The target was acyl carrier protein from Pseudomonadota.

Target sequence: MKAEQSEVVKIIHDANTQIDFDKLSPEIYLRDIGADSLDMMTILLGLQDKYGIEIPDEAVEKLNSVAAICDFINNT

Starting nanobody, numbered sequentially along the chain: QVQLQESGGGLVQAGGSLRLSCAASGSISSDAFMGWYRQAPGKQREFVAISNGRRSLYAGSVKGRFTISRDNAKNTVYLQMNSLEPEDTAVYYCNVIQNGRKYWGQGTQVTVSA

The two are predicted to dock like this:
Amino acid sequence: MKAEQSEVVKIIHDANTQIDFDKLSPEIYLRDIGADSLDMMTILLGLQDKYGIEIPDEAVEKLNSVAAICDFINNT
Amino acid sequence: QVQLQESGGGLVQAGGSLRLSCAASGSISSDAFMGWYRQAPGKQREFVAISNGRRSLYAGSVKGRFTISRDNAKNTVYLQMNSLEPEDTAVYYCNVIQNGRKYWGQGTQVTVSA
Repeated sequence: MKAEQSEVVKIIHDANTQIDFDKLSPEIYLRDIGADSLDMMTILLGLQDKYGIEIPDEAVEKLNSVAAICDFINNT
Repeated sequence: QVQLQESGGGLVQAGGSLRLSCAASGSISSDAFMGWYRQAPGKQREFVAISNGRRSLYAGSVKGRFTISRDNAKNTVYLQMNSLEPEDTAVYYCNVIQNGRKYWGQGTQVTVSA
């Protein structure tokens, strides 16, 4: 399964997050543009739903940007 | 616009089980996120579980012991808590996220005695 950055951006949008989408870029840390812990959980749930995967606890801390999320999904 | 009421908390011995309920009033969309957080005395509120109706995500400390489920017909989310430990003692809060808004319940106390 291969994740595209545009797909991940849509998941983040659909997760009802509070982030500043005007500042969103592939490398920016989501928490730096307004994501709180609840937002990270809704994003994580959306990723698992879209790609049919289970994300292990130790990987959650690494899913901090659109690019990092794409890298994780594409290497799993 | 959305009001949440938790129930089912109480005192239970270690190893026991409780089922928490959270009834939502008002309109809940089918794609809403519904979940549970908890706050122990002197600690920050921490994630327990969340569901979008198709999939669920759990905190590592509760995986295999807790199960979130949802009854869309009743606008209710449940938390089945098994194999309870004293460290699970906390106020448990229900939440709903929809339409860019986050709603929280008032909490229900769970106390697990040794």

All structures and changes in binding described here were computed, not measured.

## Step 1: Three CDR2 positions

R54W/R55Y/L57M replaced a salt bridge from binder R54 to target D49, along with R55, which lay against target Q48, D49 and G52, and L57, which touched target M41 and L44. The result was a large predicted loss. The variant could not be placed reliably, leaving no new contacts to interpret, though removing both arginines near an acidic residue may have contributed.

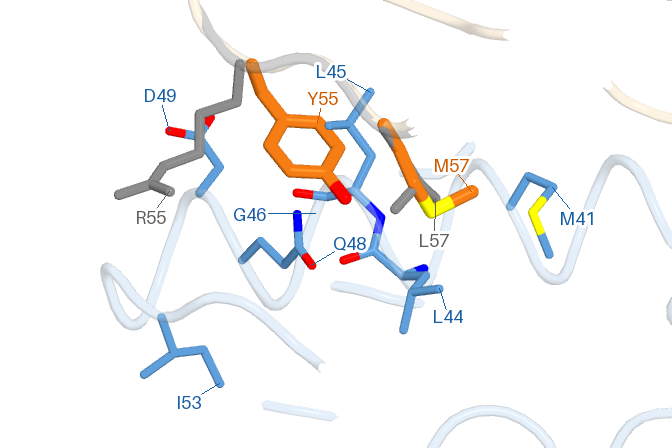
R55Y/L57M overlaid on the earlier pose near target M41, L44, Q48 and D49, with old side chains gray, new ones orange and target residues blue. In every panel, a dashed line is a polar contact in that particular model; the text goes by what most predictions agree on, which may be fewer bonds.

## Step 2: Three asparagines

In N52E/N95R/N99Q, binder N52 had touched target L45 and hydrogen-bonded to D49, while N95 and N99 in CDR3 had only grazed target L38 and N16, respectively. The combination was predicted to be strongly deleterious. No dependable binding mode emerged; repulsion between the new glutamate and target D49 is one possible cause.

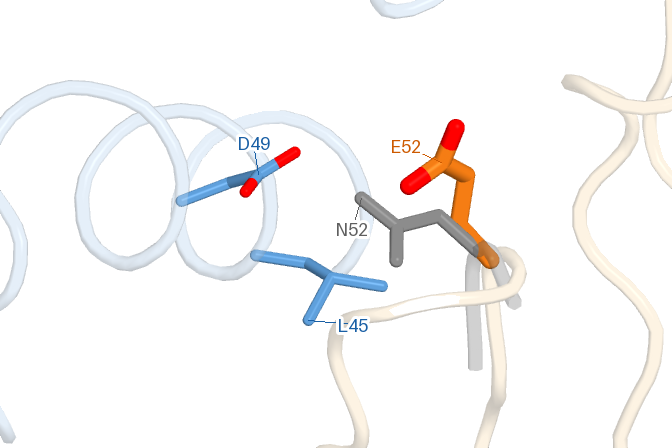
N52E overlaid on the earlier pose beside target L45 and D49.

## Step 3: Positions 57 and 100

L57T/G100D changed the leucine against target M41 and L44, and the CDR3 glycine whose backbone hydrogen-bonded to target N16. The modelled interface deteriorated sharply, and the binder's placement became uncertain. Either lost hydrophobic surface or added negative charge near an acidic target could be responsible.

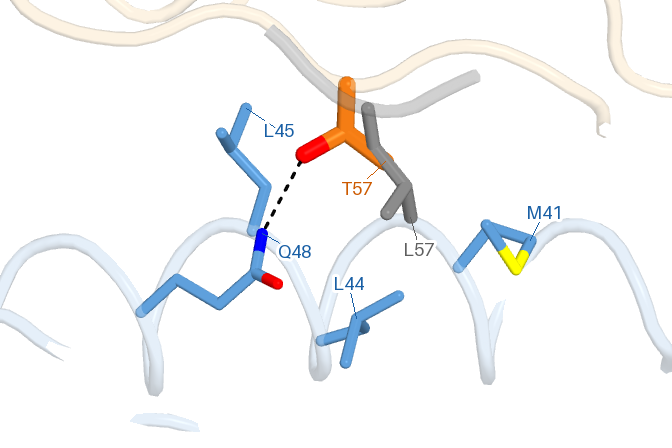
L57T with target M41, L44, L45 and Q48.

## Step 4: Positions 50 and 57

I50P/L57M altered two CDR2 contacts with one target helix, I50 having met its L45 and L57 its M41 and L44. A predicted loss followed. P50 now touched target M41, and M57 reached target L44, L45 and Q48, but binder N52 and R55 lost their hydrogen bonds and F33 left target A15. Proline may have distorted the strand leading into the loop, although its effect was not isolated.

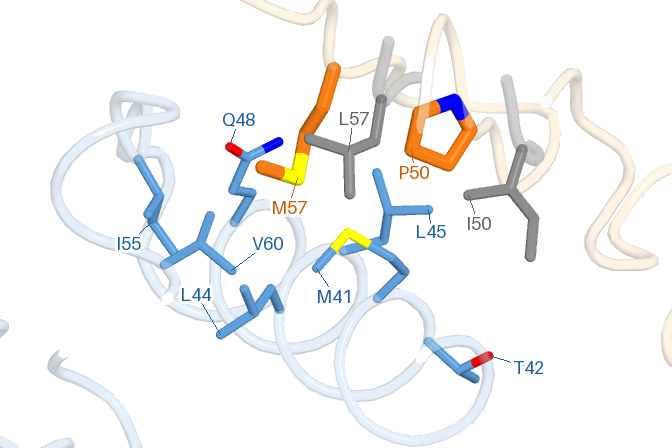
I50P/L57M among target M41, T42, L44, L45 and Q48.

## Step 5: CDR1 and CDR2

F33Y/L57K added a hydroxyl to the CDR1 ring resting on target A15, T42 and L45, and put a charge where leucine had met target M41 and L44. The pair was predicted to be deleterious. The binder adopted a different pose, with Y33 on target L38 and M41, and K57 forming a salt bridge to target D39. Plausibly, the original hydrophobic site accommodated lysine poorly.

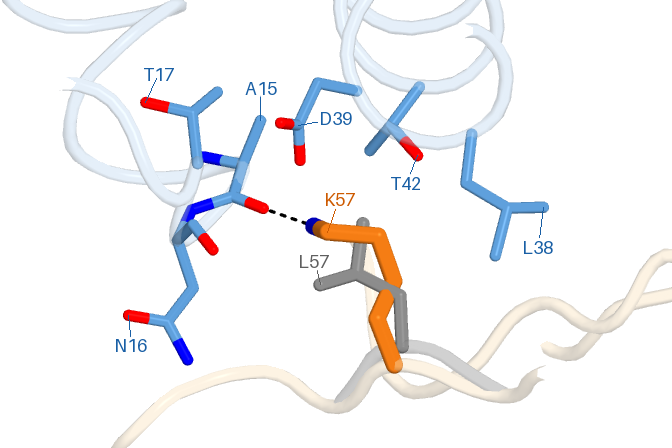
L57K near target A15, N16, L38 and D39, with the old binder overlaid on the new pose.

## Step 6: Positions 54, 57 and 95

R54W/L57T/N95S replaced the arginine paired with target D49, the leucine on target M41 and L44, and the asparagine skimming target L38. This gave a large predicted loss and no trustworthy complex. R54W and L57T had each appeared in an earlier loss, but always with other edits, so neither can be singled out.

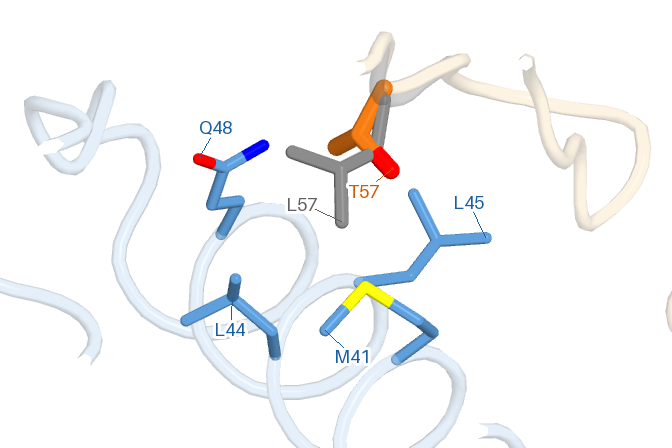
L57T overlaid on the earlier pose by target M41, L44, L45 and Q48.

## Step 7: Positions 33, 50 and 55

F33M/I50F/R55W changed two binder residues touching target L45, plus the arginine hydrogen-bonded to the backbone of target Q48. The predicted loss was again large. With no credible pose the cause is unclear, but two new aromatic rings may have crowded CDR2 against the helix.

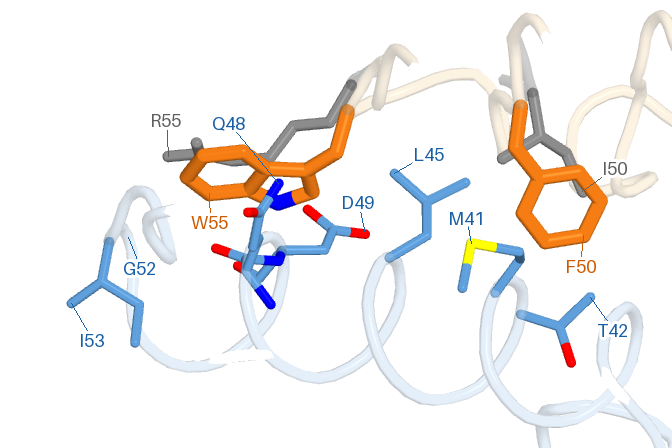
I50F/R55W overlaid on the earlier pose along target M41, L45, Q48 and D49.

## Step 8: Three CDR3 positions

I97V/N99E/R101Q was made on the starting design, still the incumbent. I97 had rested on target L38, N99 had brushed target N16, and R101 had lacked a steady partner. The modelled interface improved, and this variant became the incumbent.

V97 kept the contact with target L38, the E99 backbone hydrogen-bonded to target N16, and Q101 just reached target Q18. Binder Y37, in the framework, gained hydrogen bonds to target S37 and the L38 backbone, while binder N95 closed onto that leucine. The shorter valine may have allowed closer seating, though the three edits cannot be separated.

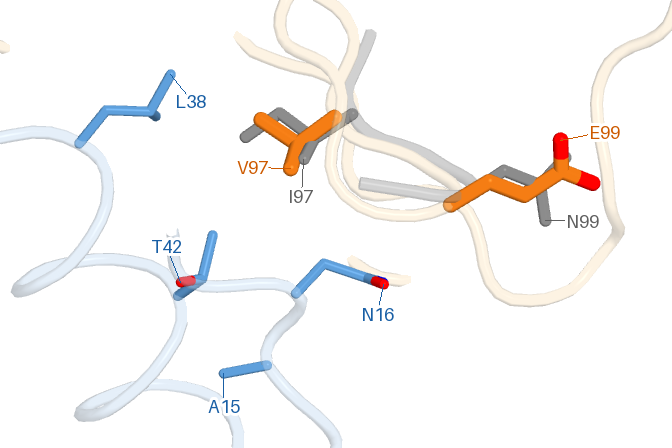
I97V/N99E with target A15, N16, L38 and T42.

## Step 9: One edit in each CDR

F33K/N52E/V97P replaced the ring on target A15, T42 and L45, the hydrogen-bond partner of target D49, and the valine on target L38. The set was predicted to be severely deleterious and left the pose unresolved. A charge in a hydrophobic patch, neighbouring acids and a constrained CDR3 backbone are all possible causes.

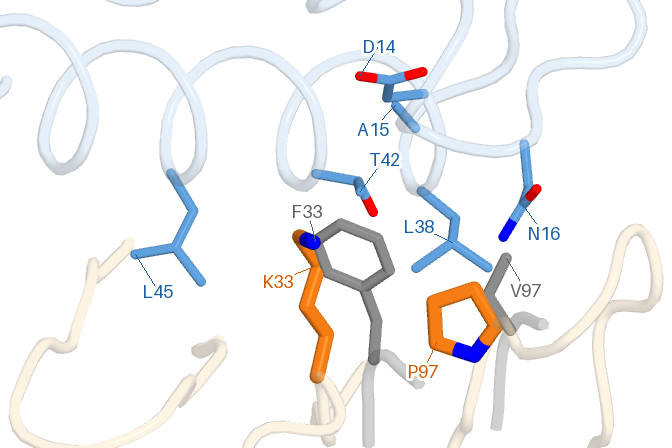
F33K/V97P near target A15, L38, T42 and L45.

## Step 10: Positions 52, 56 and 100

Before N52G/S56Y/G100T, binder N52 had bonded to target D49, S56 had lightly touched target L45 and Q48, and the G100 backbone had bonded to target N16 and Q18. A large predicted loss resulted. No reliable contacts were available to explain it, although glycine at 52 would forfeit the asparagine's side-chain interactions.

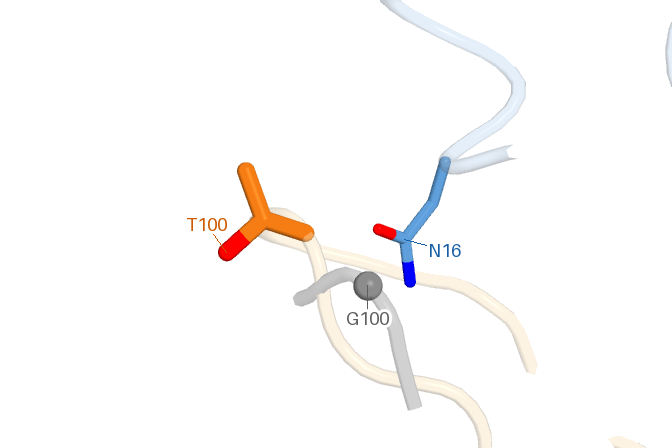
G100T beside target N16.

## Step 11: Positions 54, 56 and 97

R54P/S56N/V97A edited the salt-bridge partner of target D49, the serine near target L45 and Q48, and the valine on target L38. The modelled interface deteriorated. P54 made no steady contact, N56 only grazed target L45, and A97 touched target N16 instead of L38. New hydrogen bonds from binder Y37 and G60 apparently did not offset the missing salt bridge and hydrophobic contact.

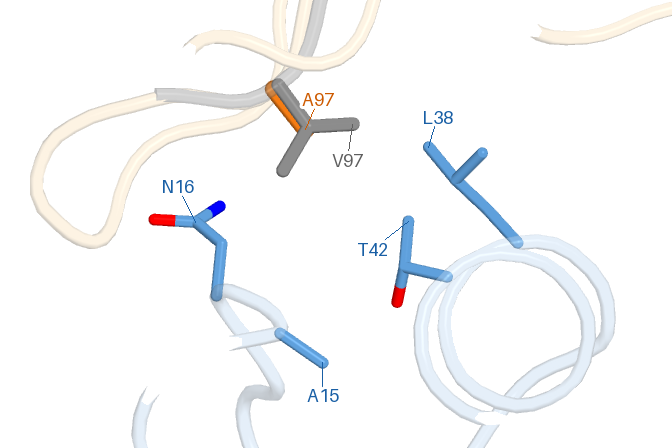
V97A with target A15, N16, L38 and T42.

## Step 12: Positions 50, 100 and 102

I50Y/G100V/K102R changed the isoleucine on target M41 and L45, the glycine bonded to target N16 and Q18, and the lysine bridging target D36 and D39. The outcome was a large predicted loss. Y50 added target T42, but V100 lost the bond to target Q18, and R102 lost the salt bridge to target D36. Binder Y37 also lost its hydrogen bonds, suggesting that these side chains together disturbed the polar contacts at the start of the target helix.

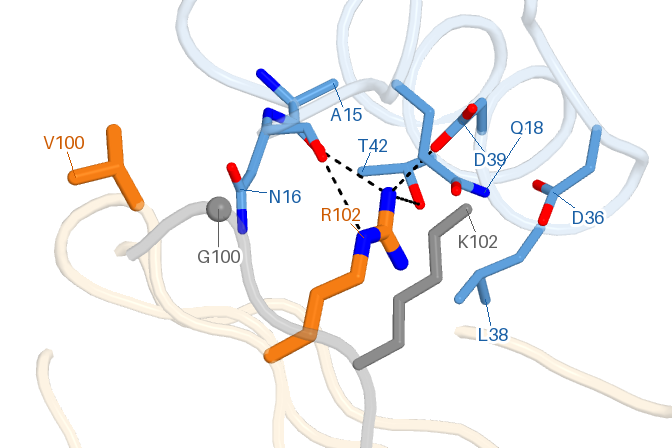
G100V/K102R near target N16, Q18, D36, L38 and D39.

## Step 13: Aliphatic residues in CDR2

I50L/R55I/L57I changed side chains that in the incumbent touched target M41 and L45, Q48 and D49, and L44, respectively. The trio was predicted to be beneficial and was carried forward.

L50 added target T42, I55 and I57 both added target L45, and the binder's G60 backbone bonded to target D57. Moderately sized aliphatic groups probably covered this hydrophobic helix face more fully. Position 55 evidently did not need a charge, at least with binder R54 retained.

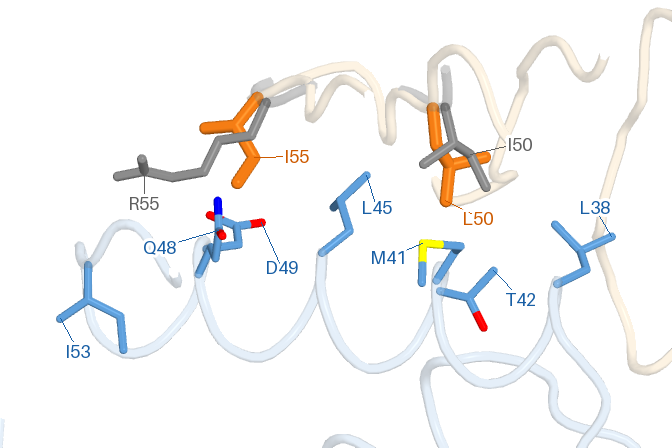
I50L/R55I against target M41, T42, L45, Q48 and D49.

## Step 14: CDR2 and the CDR3 turn

I57L/G100H restored leucine where isoleucine had touched target L44 and L45, and replaced the glycine bonded to target N16 and Q18. This brought a predicted gain and a new incumbent.

H100 preserved both backbone hydrogen bonds, lay against target H13, N16 and F21, and bonded to the backbone of target T17. Binder V97 gained target T42, whereas L57 gave up target L45 and G60 lost its bond. Histidine is the likelier contributor, since its flat, polar ring can both pack and hydrogen-bond, but it was not tested alone.

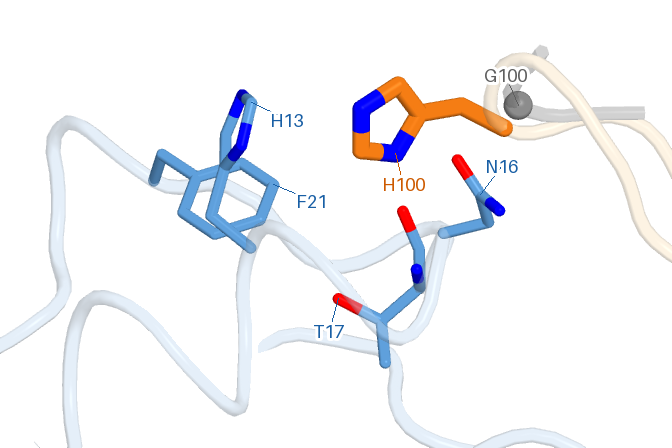
G100H among target H13, N16, T17 and F21.

## Step 15: Adjacent tyrosines

S51Y/N52Y enlarged a serine at the edge of target L45 and the asparagine contacting target L45 and D49. The modelled interface deteriorated greatly, with no convincing placement. Two rings may have been too bulky here, and the asparagine's hydrogen bond may have been hard to replace.

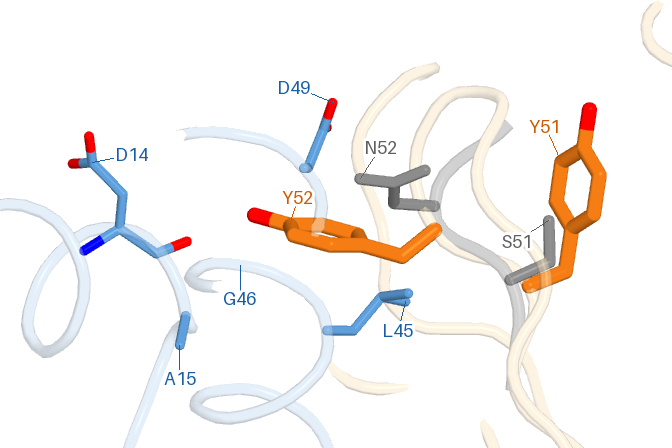
S51Y/N52Y overlaid on the earlier pose near target D14, A15, L45 and D49.

## Step 16: Positions 33, 54 and 99

F33I/R54V/E99G shrank the residue spanning target A15, T42 and L45, the arginine paired with target D49, and the glutamate bonded to target N16. These edits were predicted to be deleterious. I33 retained only target T42, V54 scarcely reached target D49, and binder H100 lost target F21. G99 kept the backbone bond, so the cost more likely arose at 33 or 54.

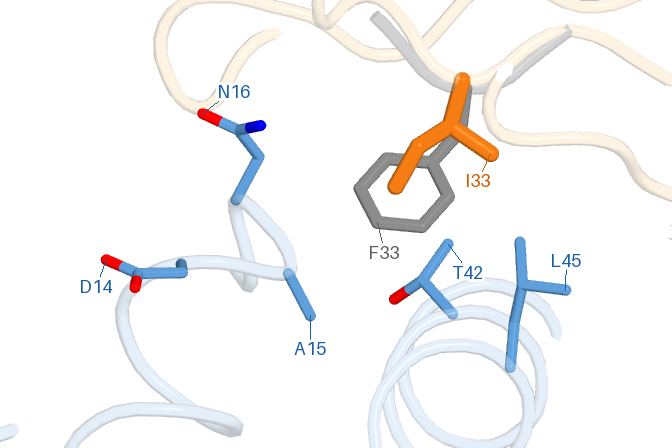
F33I with target A15, N16, T42 and L45.

## Step 17: Positions 51 and 97

S51Y/V97M replaced the serine bordering target L45 and the valine touching target N16, L38 and T42. A predicted loss left the incumbent in place. Y51 remained peripheral, and M97 still met all three target residues. However, binder Y37 lost its hydrogen bonds and K63 its salt bridge to target D57, perhaps because the added bulk shifted the framework.

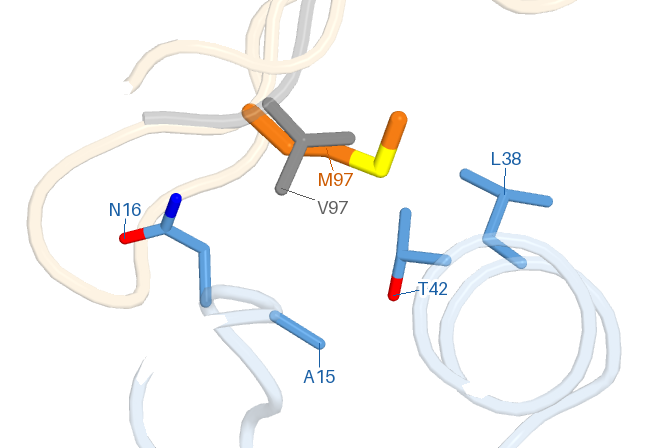
V97M with target A15, N16, L38 and T42.

## What the predictions favor

The best design came from step 14 and was a large predicted gain over the start. It carried I50L/R55I/I97V/N99E/G100H/R101Q, with position 57 back at leucine.

Final sequence: QVQLQESGGGLVQAGGSLRLSCAASGSISSDAFMGWYRQAPGKQREFVALSNGRISLYAGSVKGRFTISRDNAKNTVYLQMNSLEPEDTAVYYCNVVQEHQKYWGQGTQVTVSA

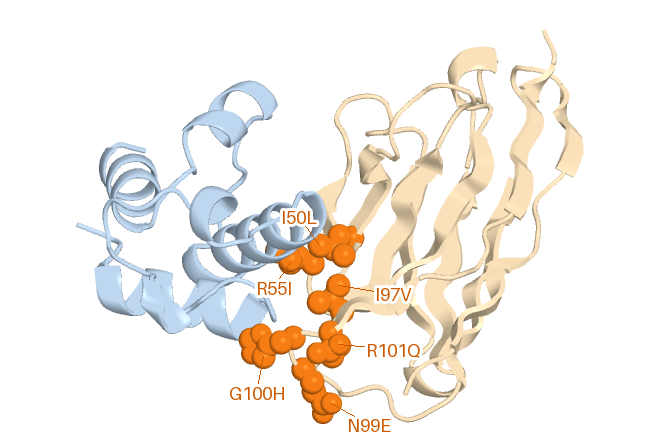
The final complex, with the target pale blue, the binder pale orange and side chains that differ from the start as orange spheres.

The predictions favor a hydrophobic cover for the target helix bearing L38, M41, L44 and L45. On the binder, that means phenylalanine at 33 and 47, leucine or isoleucine at 50, 55 and 57, and a compact valine at 97. Polar contacts surround this patch: binder N52 and R54 meet target D49, K102 bridges target D36 and D39, K63 pairs with target E54 and D57, and Y37 bonds to target S37 and the L38 backbone. The framework residues were never edited, so their roles rest on modelled contacts alone.

At the target's N16 to Q18 loop, the predictions favor backbone hydrogen bonds from binder 99 and 100, with histidine at 100 reaching target H13 and F21. Aspartate, threonine and valine at that position appeared only in predicted losses.

Because every step combined edits, the cautions are inferences. The predictions argue against replacing binder F33, N52 or R54, adding aromatic bulk or proline to CDR2, putting threonine or lysine at 57, or making 97 much shorter or longer than valine.